Antibody mutations against a helical face of a DUF5082 protein

The surface this antibody Fv covers is formed by two helical stretches of a DUF5082 domain-containing protein from unclassified Butyrivibrio, where charged side chains lie among nonpolar ones.

Target: MSRRSDIEHEIHSYERKIDNCERRMSRLEDIYDSMSTKRMYVESDVYEPERTYDMTFSEEFLGKLEQNSEEYQLEINNRTDTFLCNVTQFMNSIKRAIERLCEMIEEYRDRIGDLEAELDSLDDNDEY

Starting binder: VH: EVQLQQSGAELVRPGALVKLSCKASGFSSTEPVTHWVKQRPEQGLELIGWINPDSGNTIYDPKFQDKASITADTSSNTAYLQLSSLTSEDTAVYYCARGGVLTLLYWGQGTTLTVSS VL: DIKMTQSPSSMSASLGESVTITCKASRDISVFLSWYQQKPWKSPKTLIYYAYLLKDGVPSRFSGSGSGQDYSLTISSLESDDTATYYCLQTYDTPYTFGSGTKLELK

Predicted starting complex, target first:
């Protein structure tokens, strides 16, 4: 194969790698959006409940119910905080993966630029 | 060919409510998110919030939480920005922009809202 | 909230010059920065997304650079069509915030 044909094949190879990175970014953006939606539902549904009592219970039972409810709410809040932290860390890892894909795309574009300059150099020599 | 066509200019009184629209055409499923942006006369841009109609996720800048309501109608490919309790501070051009959750890629022509007593 | 400090607020330059506009974020925002061009009485136009990626149809004389907290938009060889106000936007974390803009005028 000629040097020109070799360069053109390399350019197309990098173009395919860029396309693959872009598809992976699109998929990561979809996952990020899905996780953001789930995080939002947990934040709104868990941290904003109203509490009500049925005042027909005995004083002793109401005291125990109030104590148990406070303990249960604290445990729910602790587990909810752990879940939200884990989801946030996962969403941050998605953003880091997108960053890496952008860096790869820029690297591949730089390589294509170098190859295109070499191709133009061959065209200039052909003028003679 | 993608397009965002926004509703026409509005002249309203203080205290009123207005609903602005942004109709999309030609977009793929990979660009579902509509962002809303405010620009006061000769001022910069402020992001109001966005909606992803596929997930129903709606996010607001806290400054607009009590002012704005963003909705979408997937059957008509139209997003809406509702502004309530209007004051002179709401006089601005309002843009919609379409892209992903993290990107604003295409812009509507803008809708001028004037709040005047 | 992530504050975006954009500079200069305005500048004048001649046709064919290279100009650079900067944005500084109040924290590391990775690649989640974009650049927009807005001409008088027109809607914004996306130039660059994910800090470096040129939007389809935007001339290659526009380029983005930077990392961490410091980002730049460079226009290499100004044309008359480049008279506009330029904005950056971070999408690293909500609320998304714009820079205050840089007005570019031709001499």

Every structure and outcome here is computed, and none is measured. Numbering runs sequentially along each chain; binder residues are marked VH or VL, and unmarked residues are the target's. Initially, VH meets Y32, D33, T37 and M40, while VL reaches E29 and the stretch from K95 to E106. Each design is made from and compared with the template, the best design so far.

1. Problem: Is binding impaired by VH E31→K with VL L53→Q? Solution: Not at all; it is predicted to improve, and this becomes the template. In CDR-H1, a glutamate with no steady contact gives way to a lysine that forms a salt bridge with E29. In CDR-L2, glutamine trades leucine's packing against I105 for a hydrogen bond to R109, while elsewhere VH S55 loses its bond to D33. The charge reversal plausibly suits the acidic helix, though neither mutation is tested alone.

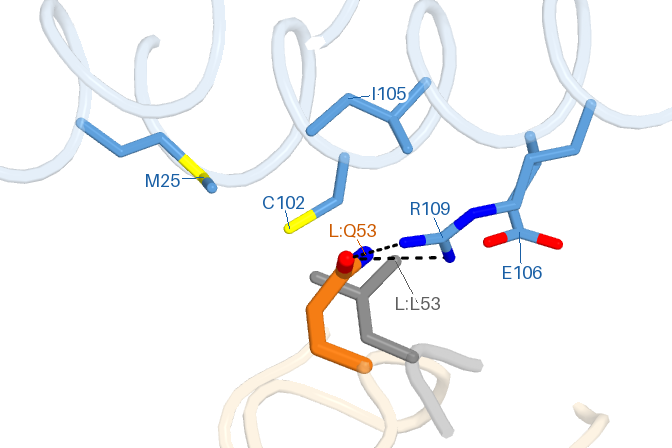
VL L53→Q beside I105 and R109, with the old side chain gray, the new one orange and target residues blue. Only one of the repeated predictions is pictured each time, with dashes for its possible hydrogen bonds; the discussion ignores those that don't recur across predictions.

2. Problem: Would VH K31→Q with VL Q53→L tighten or loosen the grip? Solution: Loosen it, the prediction says, so the template stays. Leucine gives up R109 to rest against C102 and I105, and the neutral glutamine loses the salt bridge to E29. VL Y50 also stops packing against E29. The missing positive charge is a likely cost.

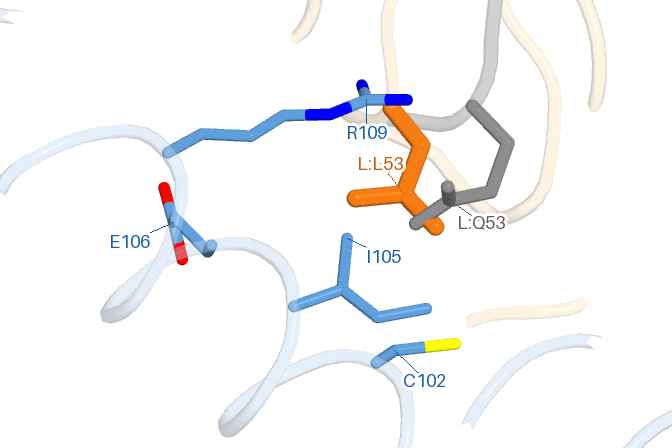
VL Q53→L with C102, I105, E106 and R109.

3. Problem: Should the design with VH G100→S and VL Q53→L bind worse than the template? Solution: No, it is expected to bind better, and both mutations carry forward. In CDR-H3, glycine only grazes D33, whereas serine lies against E29 and hydrogen-bonds to it. Leucine again exchanges R109 for C102 and I105; VH K31 gains a bond to S26, and VL Y52 reaches C102 and the E103 backbone. The same leucine appears in design 2, so the differences at VH 31 and 100 separate these outcomes.

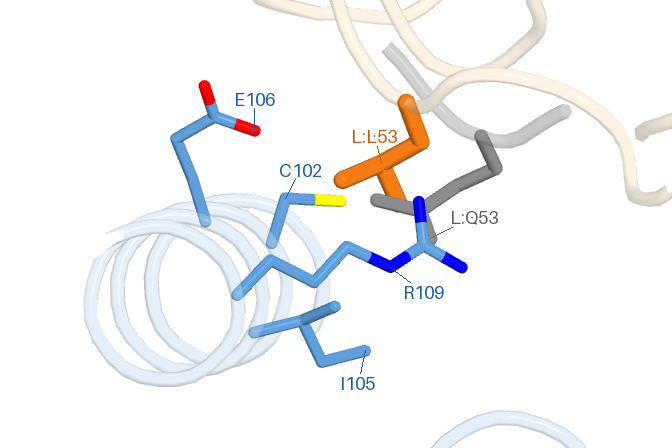
VL Q53→L near C102, I105 and R109.

4. Problem: Would VH S55→N, VH N57→G and VH I59→F make the binder better? Solution: Probably, yes; predicted binding improves, giving a new template. Within CDR-H2, the new asparagine hydrogen-bonds to T37, glycine largely surrenders the old packing there, and phenylalanine replaces isoleucine against M40. Aromatic rings often pair well with methionine. VH K31 adds a salt bridge to D30 and further contact with S26, while VH N52 loses its D33 bond and VL Y52 leaves C102 and E103. The credit belongs to the group.

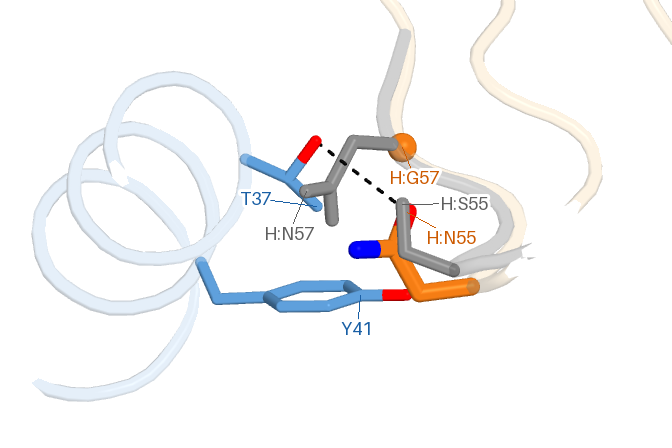
VH N57→G and VH S55→N near T37 and Y41, with the old binder laid onto the new pose.

5. Problem: Is this binder improved by VH L102→F with VL Y50→D? Solution: It appears not; modelled binding worsens greatly. In the template, VH L102 leans on Y32, and VL Y50 packs against M25, E29, I98 and C102 while hydrogen-bonding to E29. The new design cannot be placed reliably, so its contacts are unknown. Aspartate would plausibly sacrifice that packing and repel E29.

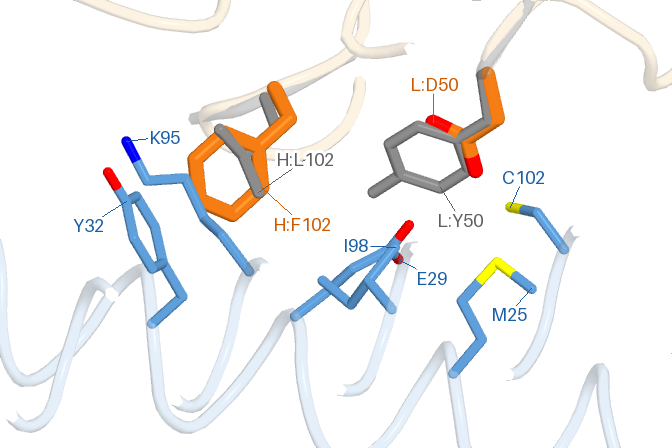
VL Y50→D and VH L102→F, laid onto the template's pose, near M25, E29, Y32 and I98.

6. Problem: Is binding impaired by VH G57→R with VL Y50→M? Solution: Yes, severely, in the prediction. Arginine adds packing against T37 and Y41, and VH S100 gains a bond to E29. Methionine still touches E29, I98 and C102, but lacks tyrosine's M25 contact and its hydrogen bond to E29. A flexible chain may be a poor substitute for a polar ring here, although the arginine could also be responsible.

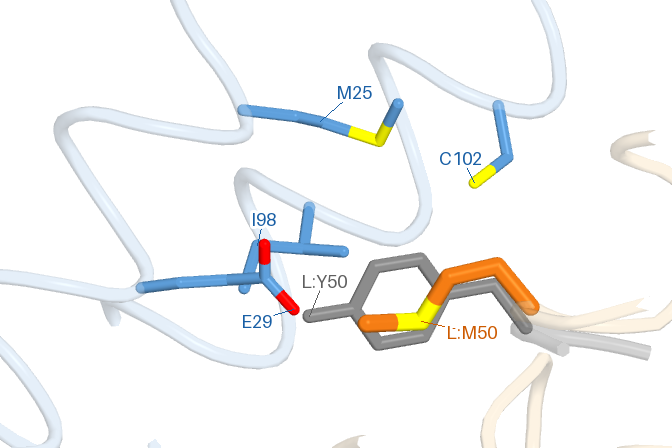
VL Y50→M among M25, E29, I98 and C102.

7. Problem: Would VH L102→W with VL F32→N tighten or loosen the grip? Solution: It is predicted to loosen sharply. Tryptophan keeps Y32 and extends to K95, but the asparagine in CDR-L1 loses phenylalanine's hold on K95 and I98. The binder shifts, and VH K31 loses its D30 salt bridge and some contact with S26. Added bulk, lost nonpolar packing or both may be at fault.

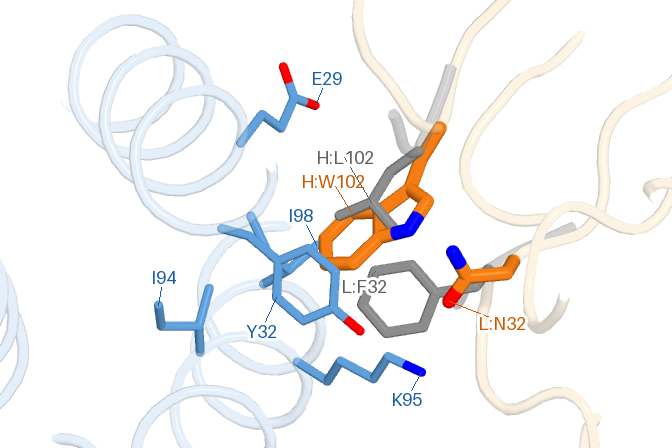
VH L102→W and VL F32→N near Y32, K95 and I98.

8. Problem: Should the design with VH K31→T and VL S30→N bind worse than the template? Solution: Yes, it is expected to. Threonine keeps none of lysine's contacts with S26, E29 and D30, and asparagine touches E99 without serine's hydrogen bond. D33 gains bonds from VH N52 and VH N55 but loses the one from the VH V101 backbone. As in design 2, removing the lysine seems costly.

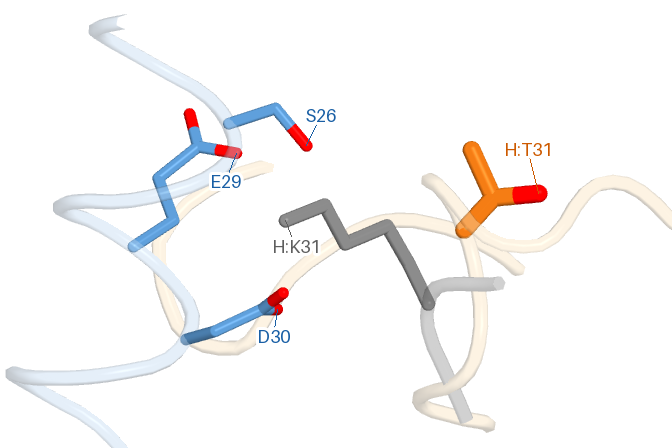
VH K31→T beside S26, E29 and D30.

9. Problem: Would VH F59→Y, VL F32→Y and VL Y50→E make the binder better? Solution: Probably not; the computed result is far worse, with no dependable pose. The mutations add hydroxyls to rings that contact M40, K95 and I98 in the template, and put an acid where tyrosine meets E29. Repulsion would fit design 5 too, but remains an inference.

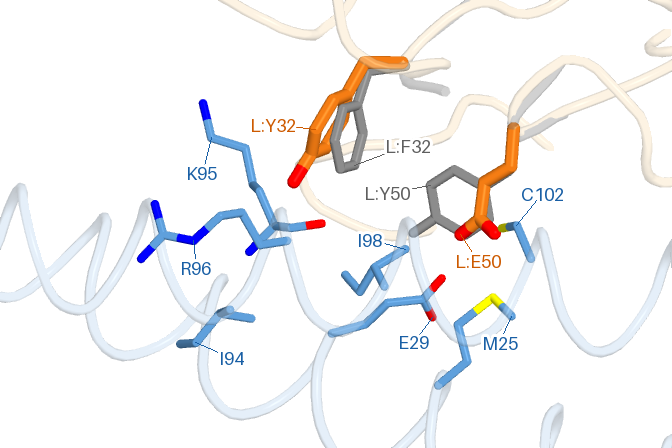
VL Y50→E and VL F32→Y, laid onto the template's pose, near E29, K95 and I98.

10. Problem: Is this binder improved by VH N52→R, VH T103→Y and VL S30→E? Solution: Apparently not; predicted binding falls steeply, and the binder's placement is uncertain. The old VH residues only brush D33 and E29, respectively, while the VL serine hydrogen-bonds to E99. Glutamate might repel E99, and the larger VH side chains might crowd the interface.

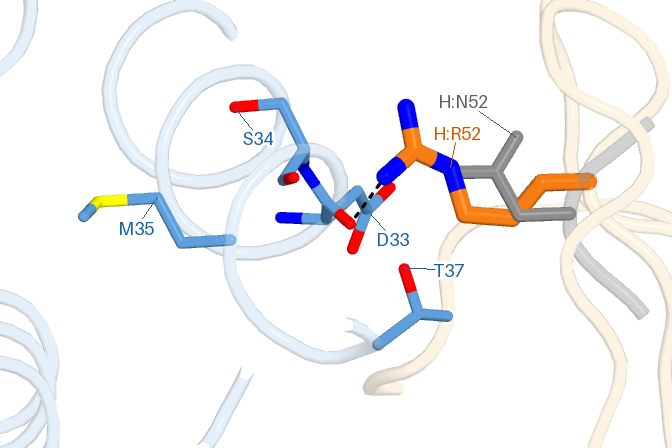
VH N52→R near D33, S34, M35 and T37.

11. Problem: Is binding impaired by VH S100→R with VL S30→Q? Solution: No, it is predicted to stay about level, and the template is retained. Where serine simply rests against E29, arginine forms salt bridges with E29, D30 and D33 and bonds to S26. However, VH K31 loses S26, and glutamine touches E99 without the former hydrogen bond. Gains and losses may cancel, with arginine partly duplicating the lysine's role.

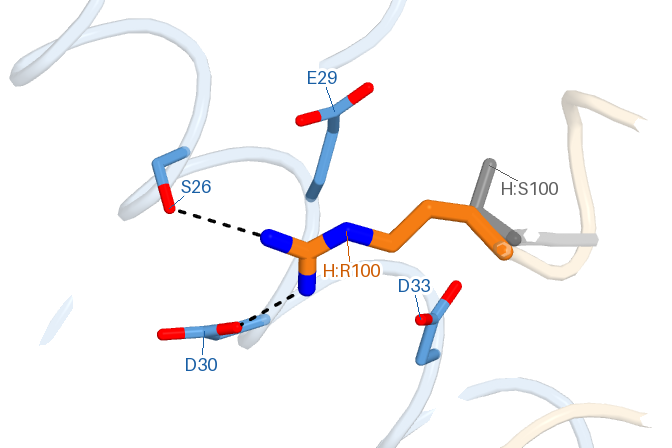
VH S100→R with S26, E29, D30 and D33.

12. Problem: Would VL S30→E, VL F32→G and VL Y92→F tighten or loosen the grip? Solution: Loosen it greatly, by prediction, leaving no trustworthy pose. In the template these positions engage E99, I98 and K95. Glycine removes a packing ring, and glutamate again may repel E99. VL Y92 bonds to K95 through its backbone, so its lost hydroxyl is a less obvious suspect.

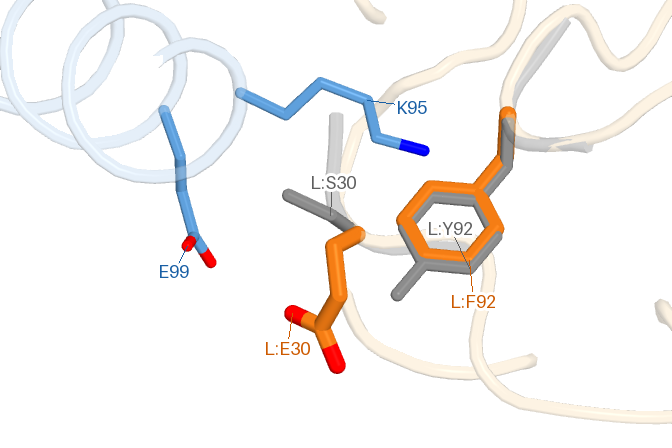
VL Y92→F and VL S30→E, laid onto the template's pose, near K95 and E99.

13. Problem: Should the design with VH V101→Y and VH L102→Y bind worse than the template? Solution: Yes, it is expected to bind much worse. VH Y101 retains valine's packing against Y32 and D33 but loses the backbone bond to D33, while VH Y102 reaches beyond Y32 to K95 and I98. The binder moves, and VH K31 loses S26. As in design 7, large rings in CDR-H3 may disturb the fit.

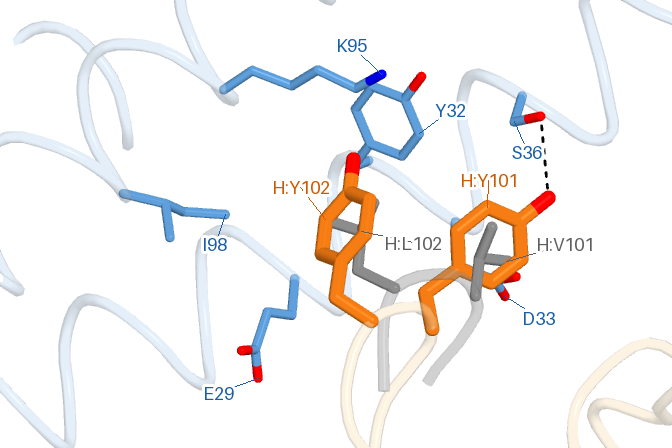
VH V101→Y and VH L102→Y near Y32, D33, K95 and I98.

14. Problem: Would VL S30→T, VL Y50→Q and VL L53→D make the binder better? Solution: Probably not; it is modelled as far worse, and no reliable pose shows why. Threonine could preserve serine's bond to E99, but glutamine removes the tyrosine ring. Aspartate replaces leucine's packing against M25 and I105 with a charge that probably suits those neighbours poorly.

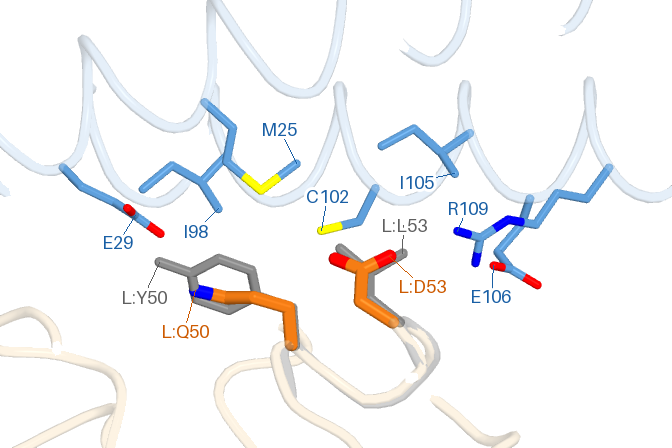
VL Y50→Q and VL L53→D, laid onto the template's pose, near M25, E29 and I105.

15. Problem: Is this binder improved by VH G56→D, VL Y50→H and VL Y52→V? Solution: It appears not; predicted binding is about the same, so the template stands. VH 56 makes no steady contact either way. Histidine keeps the M25, I98 and C102 packing and the E29 hydrogen bond, though neither it nor VH S100 now packs against E29. Valine retains E106 and adds a backbone bond to R109. Another polar ring thus seems tolerable at VL 50.

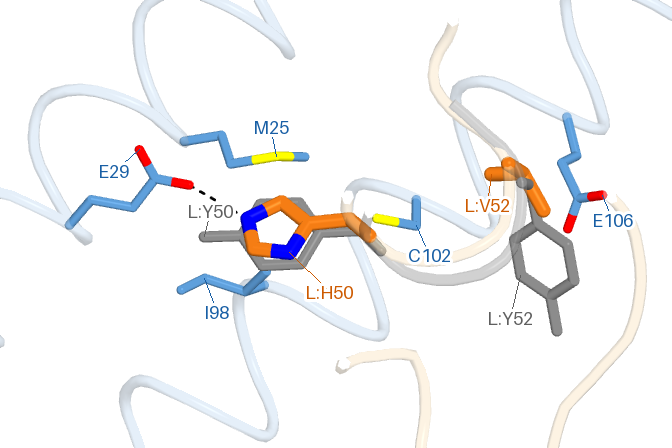
VL Y50→H and VL Y52→V near M25, E29, I98, C102 and E106.

The best overall is design 4, predicted to bind far better than the start, with a confidently modelled interface. It carries VH E31→K, S55→N, N57→G, I59→F and G100→S, with VL back at its starting sequence.

Final binder: VH: EVQLQQSGAELVRPGALVKLSCKASGFSSTKPVTHWVKQRPEQGLELIGWINPDNGGTFYDPKFQDKASITADTSSNTAYLQLSSLTSEDTAVYYCARGSVLTLLYWGQGTTLTVSS VL: DIKMTQSPSSMSASLGESVTITCKASRDISVFLSWYQQKPWKSPKTLIYYAYLLKDGVPSRFSGSGSGQDYSLTISSLESDDTATYYCLQTYDTPYTFGSGTKLELK

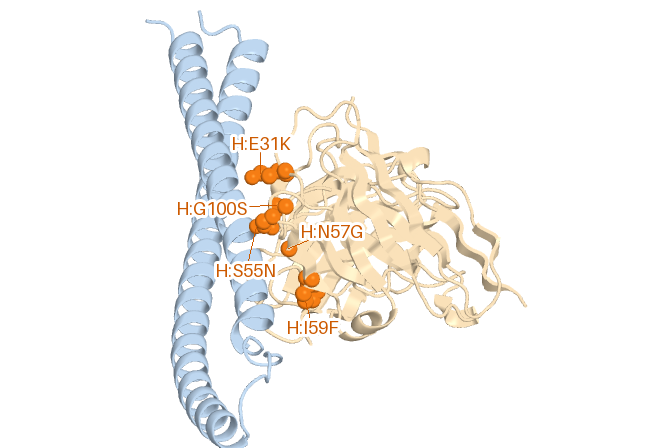
The final complex, with the target pale blue, the binder pale orange and side chains that differ from the start as orange spheres.

What does this target want? The predictions favor a positive side chain at VH 31, facing S26, E29 and D30, and a hydrogen-bonding ring at VL 50, spanning M25, E29, I98 and C102. Around these, they favor serine at VH 100, modest aliphatic residues at VH 101 and 102 against Y32, and nonpolar packing from VL F32 and VL L53. VH N55 at T37, VH F59 at M40, VL S30 at E99 and VL Y92 at K95 support the interface. They discourage acids at VL 30, 50 and 53, removing the rings at VL 32 or 50, and bulky aromatics at VH 101 and 102. Because the mutations come in groups, each of these preferences is an inference.